Client: My target is a TubC N-terminal docking domain-containing protein from unclassified Autographiviridae: MITQKDLFARVQALGLTIRKTEGGDYRIAYPFPPGGPLPMRHALKIKERIEAMAAYTDDRDDAYGTAIHMSKPAAVAAAHKALLAAG

My starting nanobody is: EVQLVESGGGVVQPGGSLRLSCVASRITFSIYSVAWYRQTPGNQRDWLATIFSDGYTYYADSVKGRFTVSRDNAKNTVYLQMNSLRPEDTALYYCRDGRGRYWGQGTLVTVSS

Predicted structure:
């Protein structure tokens, strides 16, 4: 069984964010895209799209498998396109 | 609101097969996933498998090769095909929305010797 510390390190190495929610779930999400300053309403739309693509699970093995799926090139390309369309 | 309803549980002999269904309402497909869990009395729920909106699947080692998850988006339904069932697979089986908000009520699978 993967430890929480190892899970976090592995998910972050895949280029994703991870945190544990108050409800005991792991939340895995795409990071806010790098770039210059954005108008507040564009930043809010990007945050909404990141949340729409976020995954929640209370199992560490599922969290890691989910992160692997979200890090595949096709998934990243689709996510990046969705986030840029917000701008 | 999202509701998940499991069905297809029953009594089966060891080595047998069952197919469970999880029917959902009002699910958003942008990053929707469904996970299957099972629970025995006195124990935490164990994750078994997850299927994503694009059809990709992922399995716990304990069921890999025996269980298969699939989905029919037109019916808003996710299936768990369970083969080569063993007495230790006896449990209440749940589906869960990958957004973390909703559980079904469960469907009972009994594998009797």

Where do they meet?

Consultant: The site spans the target's strand residues D25 and A55 to T57, loop residues D58 and D59, and helical residues including M53, D62, T66 and H69. Numbering is sequential along each chain. Structures and outcomes here are model predictions, so experiments might disagree.

Client: In the binder's CDR1, I31 rests against target M53. Does I31L strengthen its hold?

Consultant: Yes, predicted binding strengthens, and this mutant becomes the parent. L31 has no stable target contact, so contacts don't explain the gain.

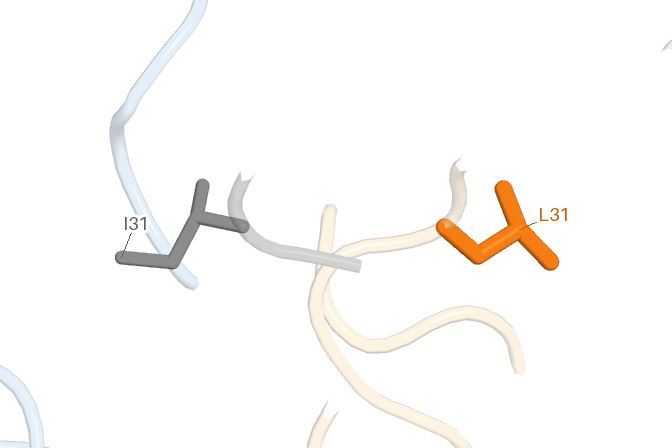
I31L, with the old binder overlaid on the new pose, shows the old side chain gray and the new orange; target residues, blue elsewhere, are too distant to draw. Throughout, dashed lines are the polar contacts of just the one model drawn; the text counts only contacts that most of the models share.

Client: In CDR3, R99 touches target M53, while R101 has no steady partner. Does R99F with R101H weaken the interaction?

Consultant: Yes, sharply, in the prediction. No reliable pose emerges. Losing positive charge near an acidic site may contribute.

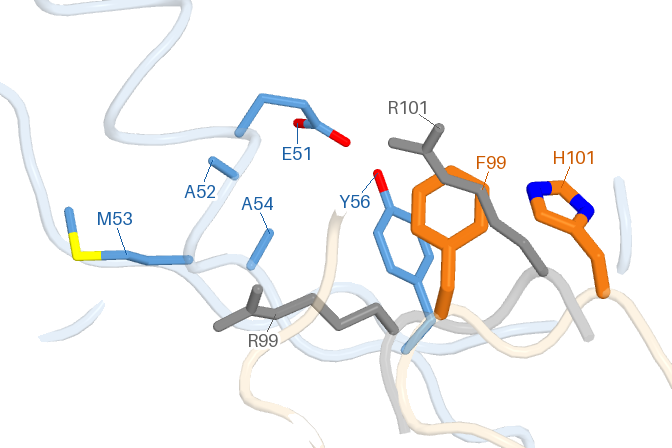
R99F and R101H beside target M53 and Y56.

Client: In CDR2, T50 hydrogen-bonds to target D62, and Y56 leans on target H69. Is T50S with Y56R beneficial, detrimental or neutral?

Consultant: Strongly detrimental, as modelled. The binder's placement becomes uncertain, and neither substitution can be blamed alone.

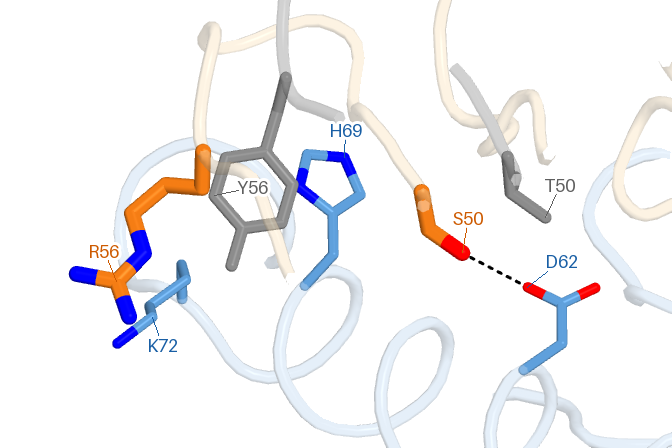
T50S and Y56R near target D62, H69 and K72.

Client: Binder S33 lacks a steady contact; F52 meets target T66 and H69. I only have budget for improvements. Does S33L with F52W qualify?

Consultant: It qualifies; predicted binding goes up, and both carry forward. L33 reaches target A55, while W52 adds target M70. Either larger side chain could help by burying more nonpolar surface.

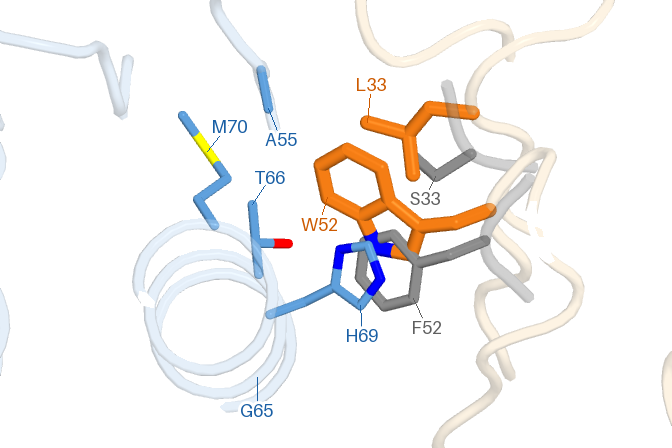
S33L and F52W with target A55, T66, H69 and M70.

Client: Binder R99 now only grazes target A52, A54 and Y56. Is R99F alone an upgrade or a downgrade?

Consultant: A large predicted downgrade, with no dependable pose. Those light contacts don't explain it, though an exposed edge may suit arginine better than a hydrophobic ring.

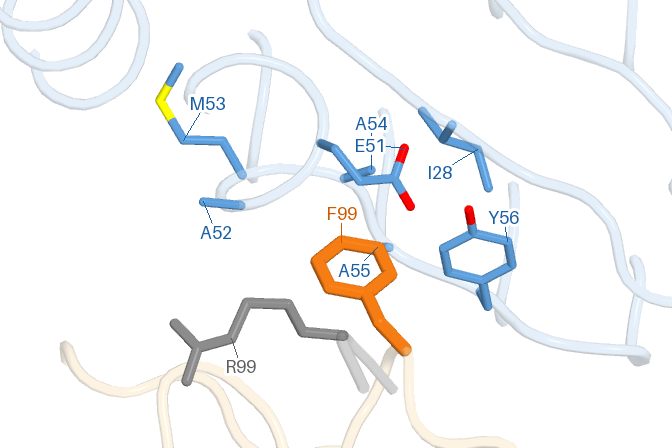
R99F, overlaid on the parent's pose, near target A52, M53, A54 and Y56.

Client: Binder Y56 contacts target H69 and K72, and G98 pairs backbones with target Y56. Does Y56F with G98K strengthen binding?

Consultant: Yes, modelled binding strengthens, making this the parent. F56 keeps the ring contacts. K98 retains the backbone hydrogen bond, adding a salt bridge to target D62 and a hydrogen bond to target T66. R99 regains target M53, while L33 eases off target A55. The lysine's amine plausibly drives the gain, but neither substitution is isolated.

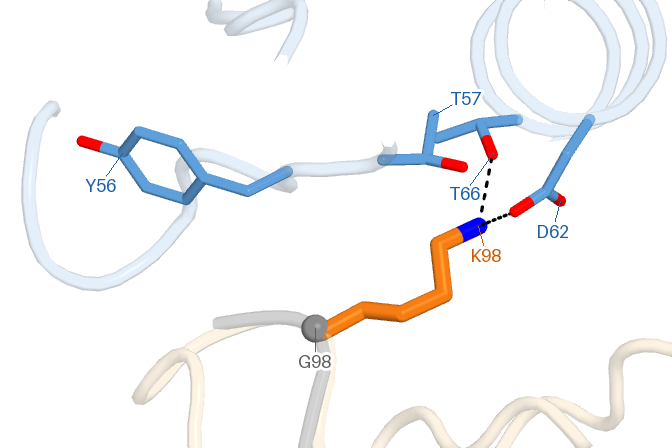
G98K among target Y56, T57, D62 and T66.

Client: Given those K98 and R99 contacts, does K98I with R99K weaken the interaction?

Consultant: Yes, predicted binding falls steeply, and the pose is unresolved. Isoleucine cannot form the salt bridge, though shortening residue 99 may also matter.

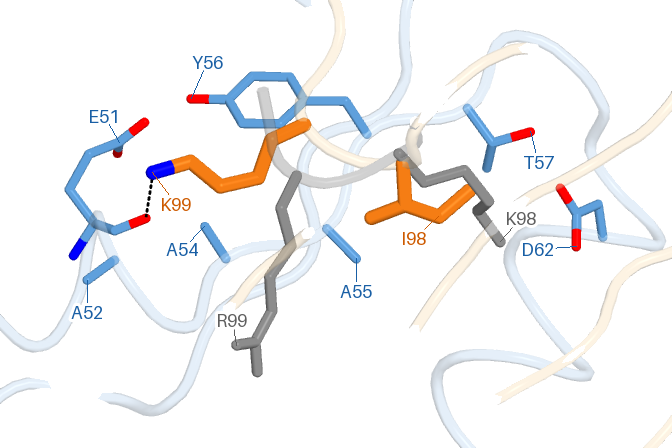
K98I and R99K near target A54, Y56 and D62.

Client: Binder L33 brushes target A55. Y58 hydrogen-bonds to target D62 and T66 and covers target G65. Which label fits L33P with Y58R?

Consultant: Heavily detrimental, by prediction. P33 has no stable contact, R58 keeps only target G65, and the parent's salt bridge from R101 to target D25 disappears. Proline may distort CDR1, while arginine seems a poor replacement for tyrosine's ring and hydroxyl.

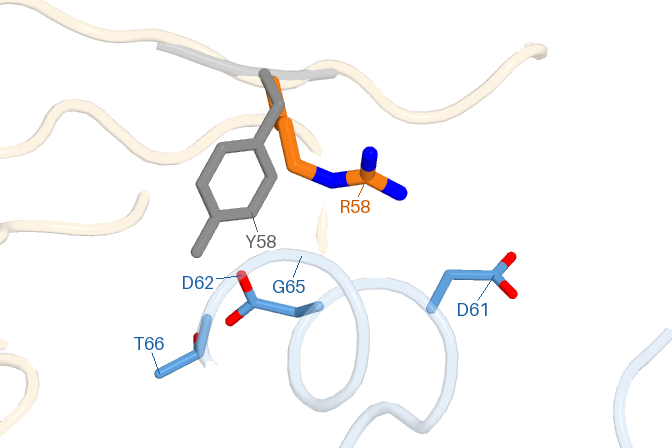
Y58R beside target D62, G65 and T66.

Client: Binder A35 skims target D62, K98's salt-bridge partner. Does A35T with K98R earn my budget?

Consultant: It doesn't; computed binding drops greatly, without a trustworthy pose. Larger side chains might crowd that aspartate.

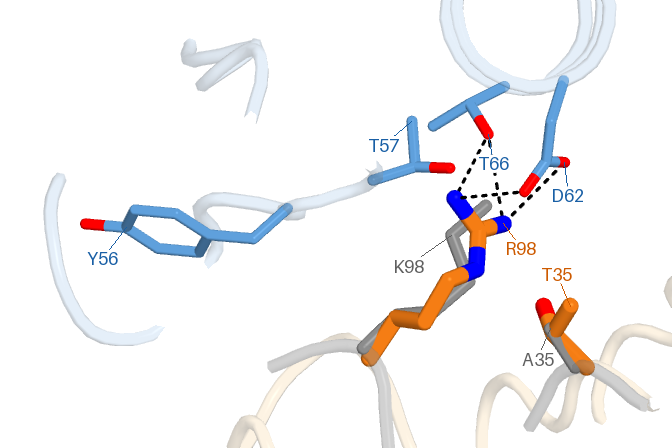
A35T and K98R near target Y56, D62 and T66.

Client: Binder K98 bonds to target Y56, D62 and T66; R101 lies against target D25 and Y56. Is K98R with R101K an upgrade or a downgrade?

Consultant: A major downgrade in the model. R98 preserves lysine's bonds, but K101 disengages and R99 loses target M53. That suggests R101's broad, flat charged group matters, without isolating it.

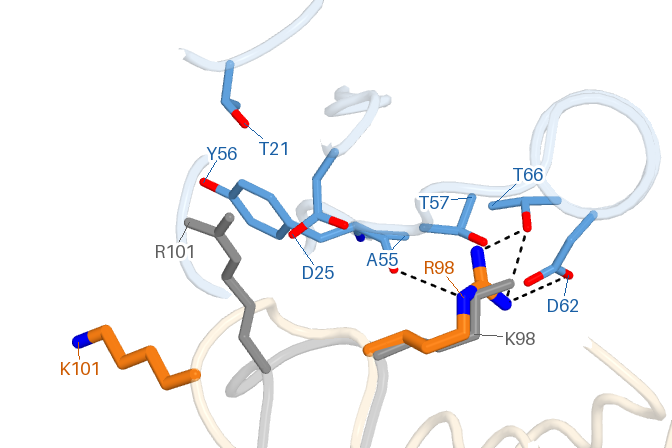
K98R and R101K with target D25, Y56, D62 and T66.

Client: Binder W52 spans target T66, H69 and M70. Does W52Y strengthen the hold?

Consultant: No, predicted binding gets much weaker. Y52 gains hydrogen bonding to target T66 but loses target M70. Binder D54 and Y58 also lose hydrogen bonds. Tryptophan's wider ring probably covers this helix better and steadies its neighbours.

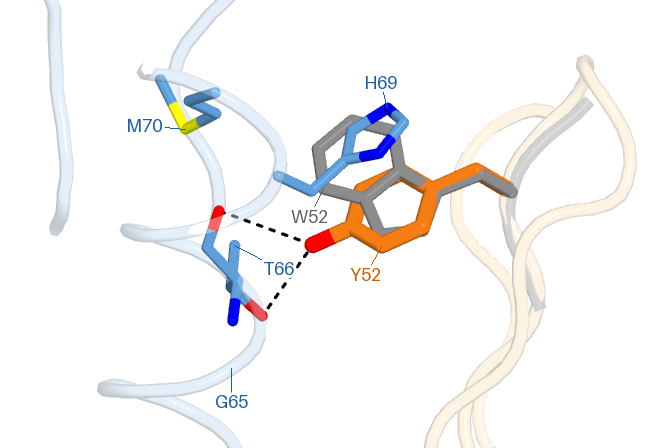
W52Y against target T66, H69 and M70.

Client: Binder F56 touches target H69 and K72; Y58 engages target D62, G65 and T66. Does F56Q with Y58L weaken the interaction?

Consultant: Yes, the modelled interaction weakens. Q56 retains only target H69, and L58 only target G65. Lost aromatic surface and hydrogen bonding are likely causes.

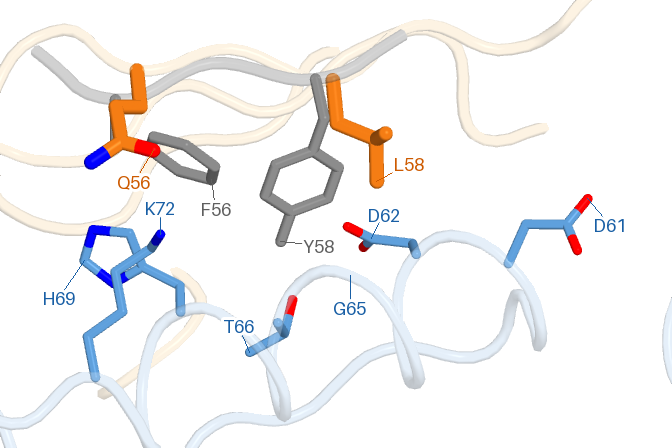
F56Q and Y58L along target D62, G65, T66, H69 and K72.

Client: With F56 on target H69 and K72, and K98 bridging to target D62, how would you label F56Y with K98R?

Consultant: Severely detrimental to predicted binding. The restored tyrosine keeps the ring contacts, but R98 loses lysine's bonds and merely grazes target A54 to Y56. Arginine looks the likelier cause, suggesting charge alone is insufficient.

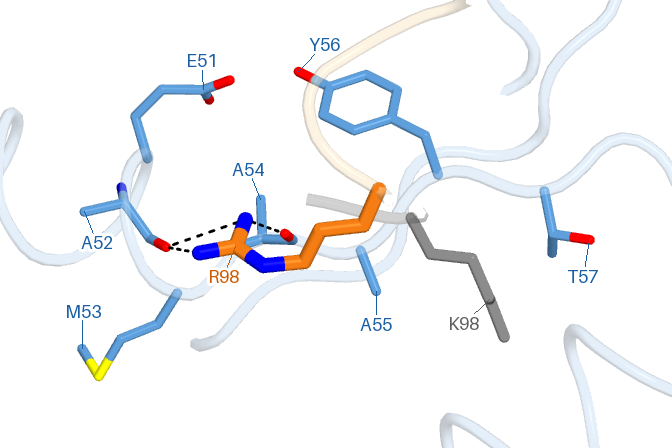
K98R near target A54, A55 and Y56.

Client: Binder D54 hydrogen-bonds to target H69, and R99 rests on target M53. Does D54Y with R99Q qualify for funding?

Consultant: It doesn't; expected binding plunges, and no clear pose remains. Both remove a charge, and tyrosine adds bulk, so either could be responsible.

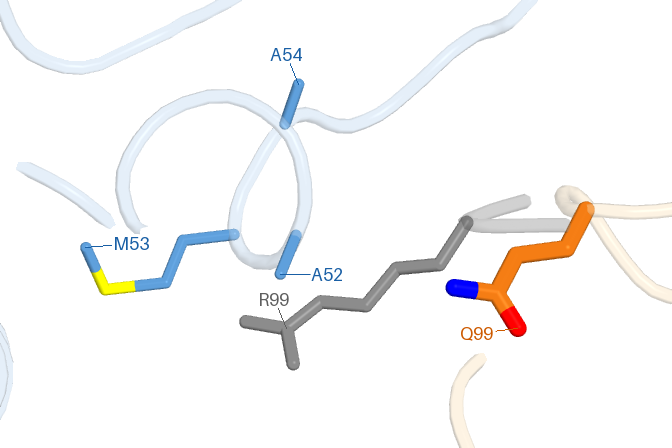
R99Q beside target A52, M53 and A54.

Client: Y58E with R99Y replaces side chains touching target D62, G65, T66 and M53. Upgrade or downgrade?

Consultant: A steep computed downgrade. The placement is unreliable, but target D62 may repel glutamate, and another ring at binder position 99 could hurt too.

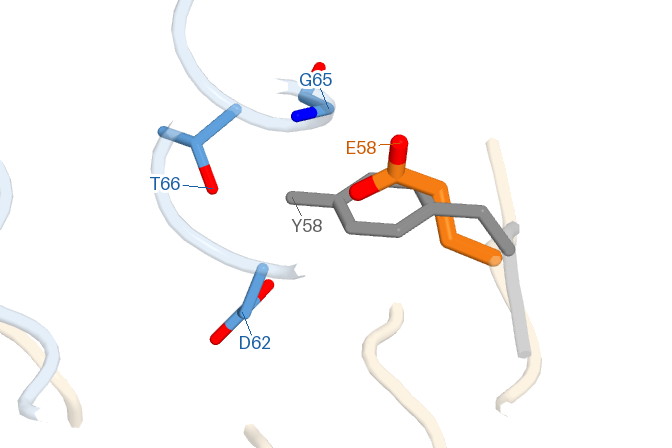
Y58E near target D62, G65 and T66.

Client: Binder R96 forms a salt bridge with target D25, while Y58 bonds to target D62 and T66. Does Y58Q with R96K strengthen binding?

Consultant: No, predicted binding gets far weaker, with no settled pose. Glutamine lacks the ring, and lysine may not reproduce arginine's reach.

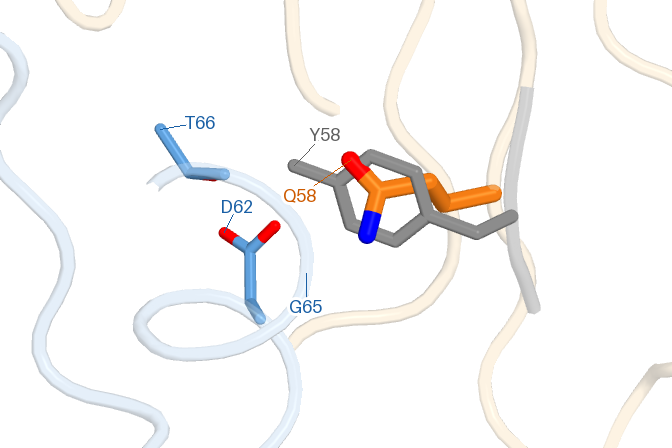
Y58Q with target D62, G65 and T66.

Client: Does R96S alone, at that same partner of target D25, weaken the interaction?

Consultant: Yes, greatly, according to the model. The pose is again uncertain. Serine is short and neutral, so losing the salt bridge is the likely reason.

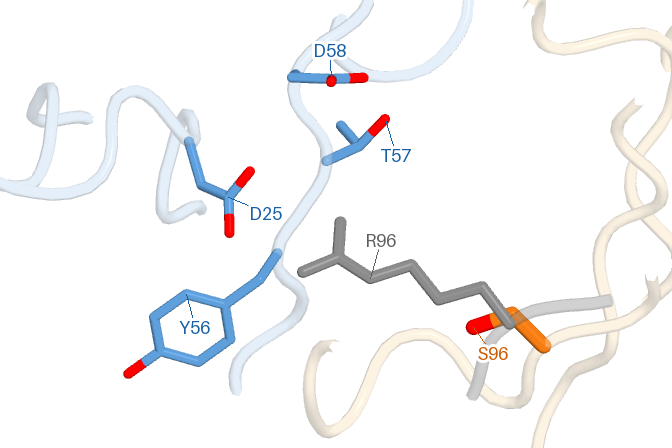
R96S near target D25, Y56, T57 and D58.

Client: Binder W52 and F56 together cover target T66, H69, M70 and K72. Is W52D with F56S beneficial, detrimental or neutral?

Consultant: Highly detrimental, as predicted. D52 keeps only target H69, and S56 scarcely reaches target K72. Binder D54 gains a salt bridge to that lysine, apparently too little to replace the rings.

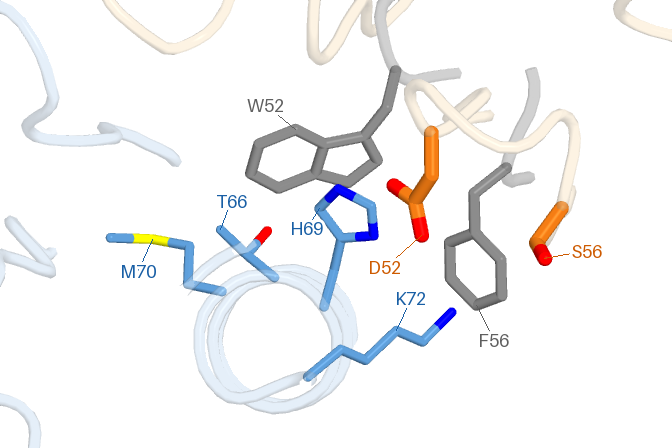
W52D and F56S beside target T66, H69, M70 and K72.

Client: Which design comes out best?

Consultant: The parent carrying I31L, S33L, F52W, Y56F and G98K, predicted to bind far better than the start: EVQLVESGGGVVQPGGSLRLSCVASRITFSLYLVAWYRQTPGNQRDWLATIWSDGFTYYADSVKGRFTVSRDNAKNTVYLQMNSLRPEDTALYYCRDKRGRYWGQGTLVTVSS

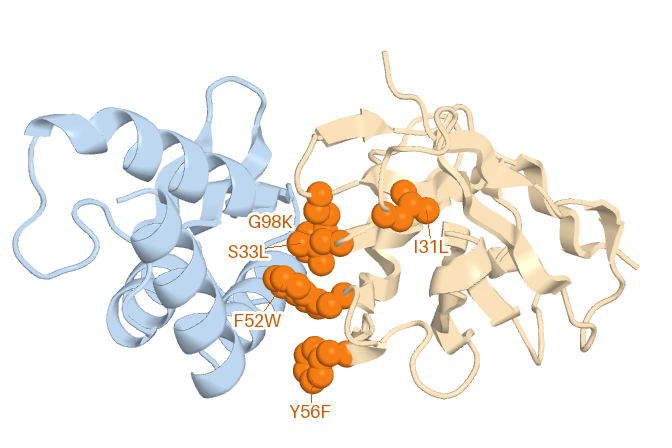
The final complex, with the target pale blue, the binder pale orange and substituted side chains as orange spheres.

Client: So what does this target want from a binder?

Consultant: The predictions favor aromatic CDR2 side chains along the target helix: W52 reaching target M70, F56 against target H69 and K72, and Y58 hydrogen-bonding to target D62 and T66. Binder Y37, W47, T50 and D54 supply surrounding contacts.

They also favor a basic CDR3, with R96 and R101 at target D25, K98 at target D62, and R99 against target M53. Single substitutions support L31, W52, R96 and R99; the other preferences tested rest on paired changes.

Avoid stripping the CDR2 rings or neutralizing CDR3, and don't assume lysine and arginine are interchangeable: every mutant containing such a swap is predicted to bind much more weakly.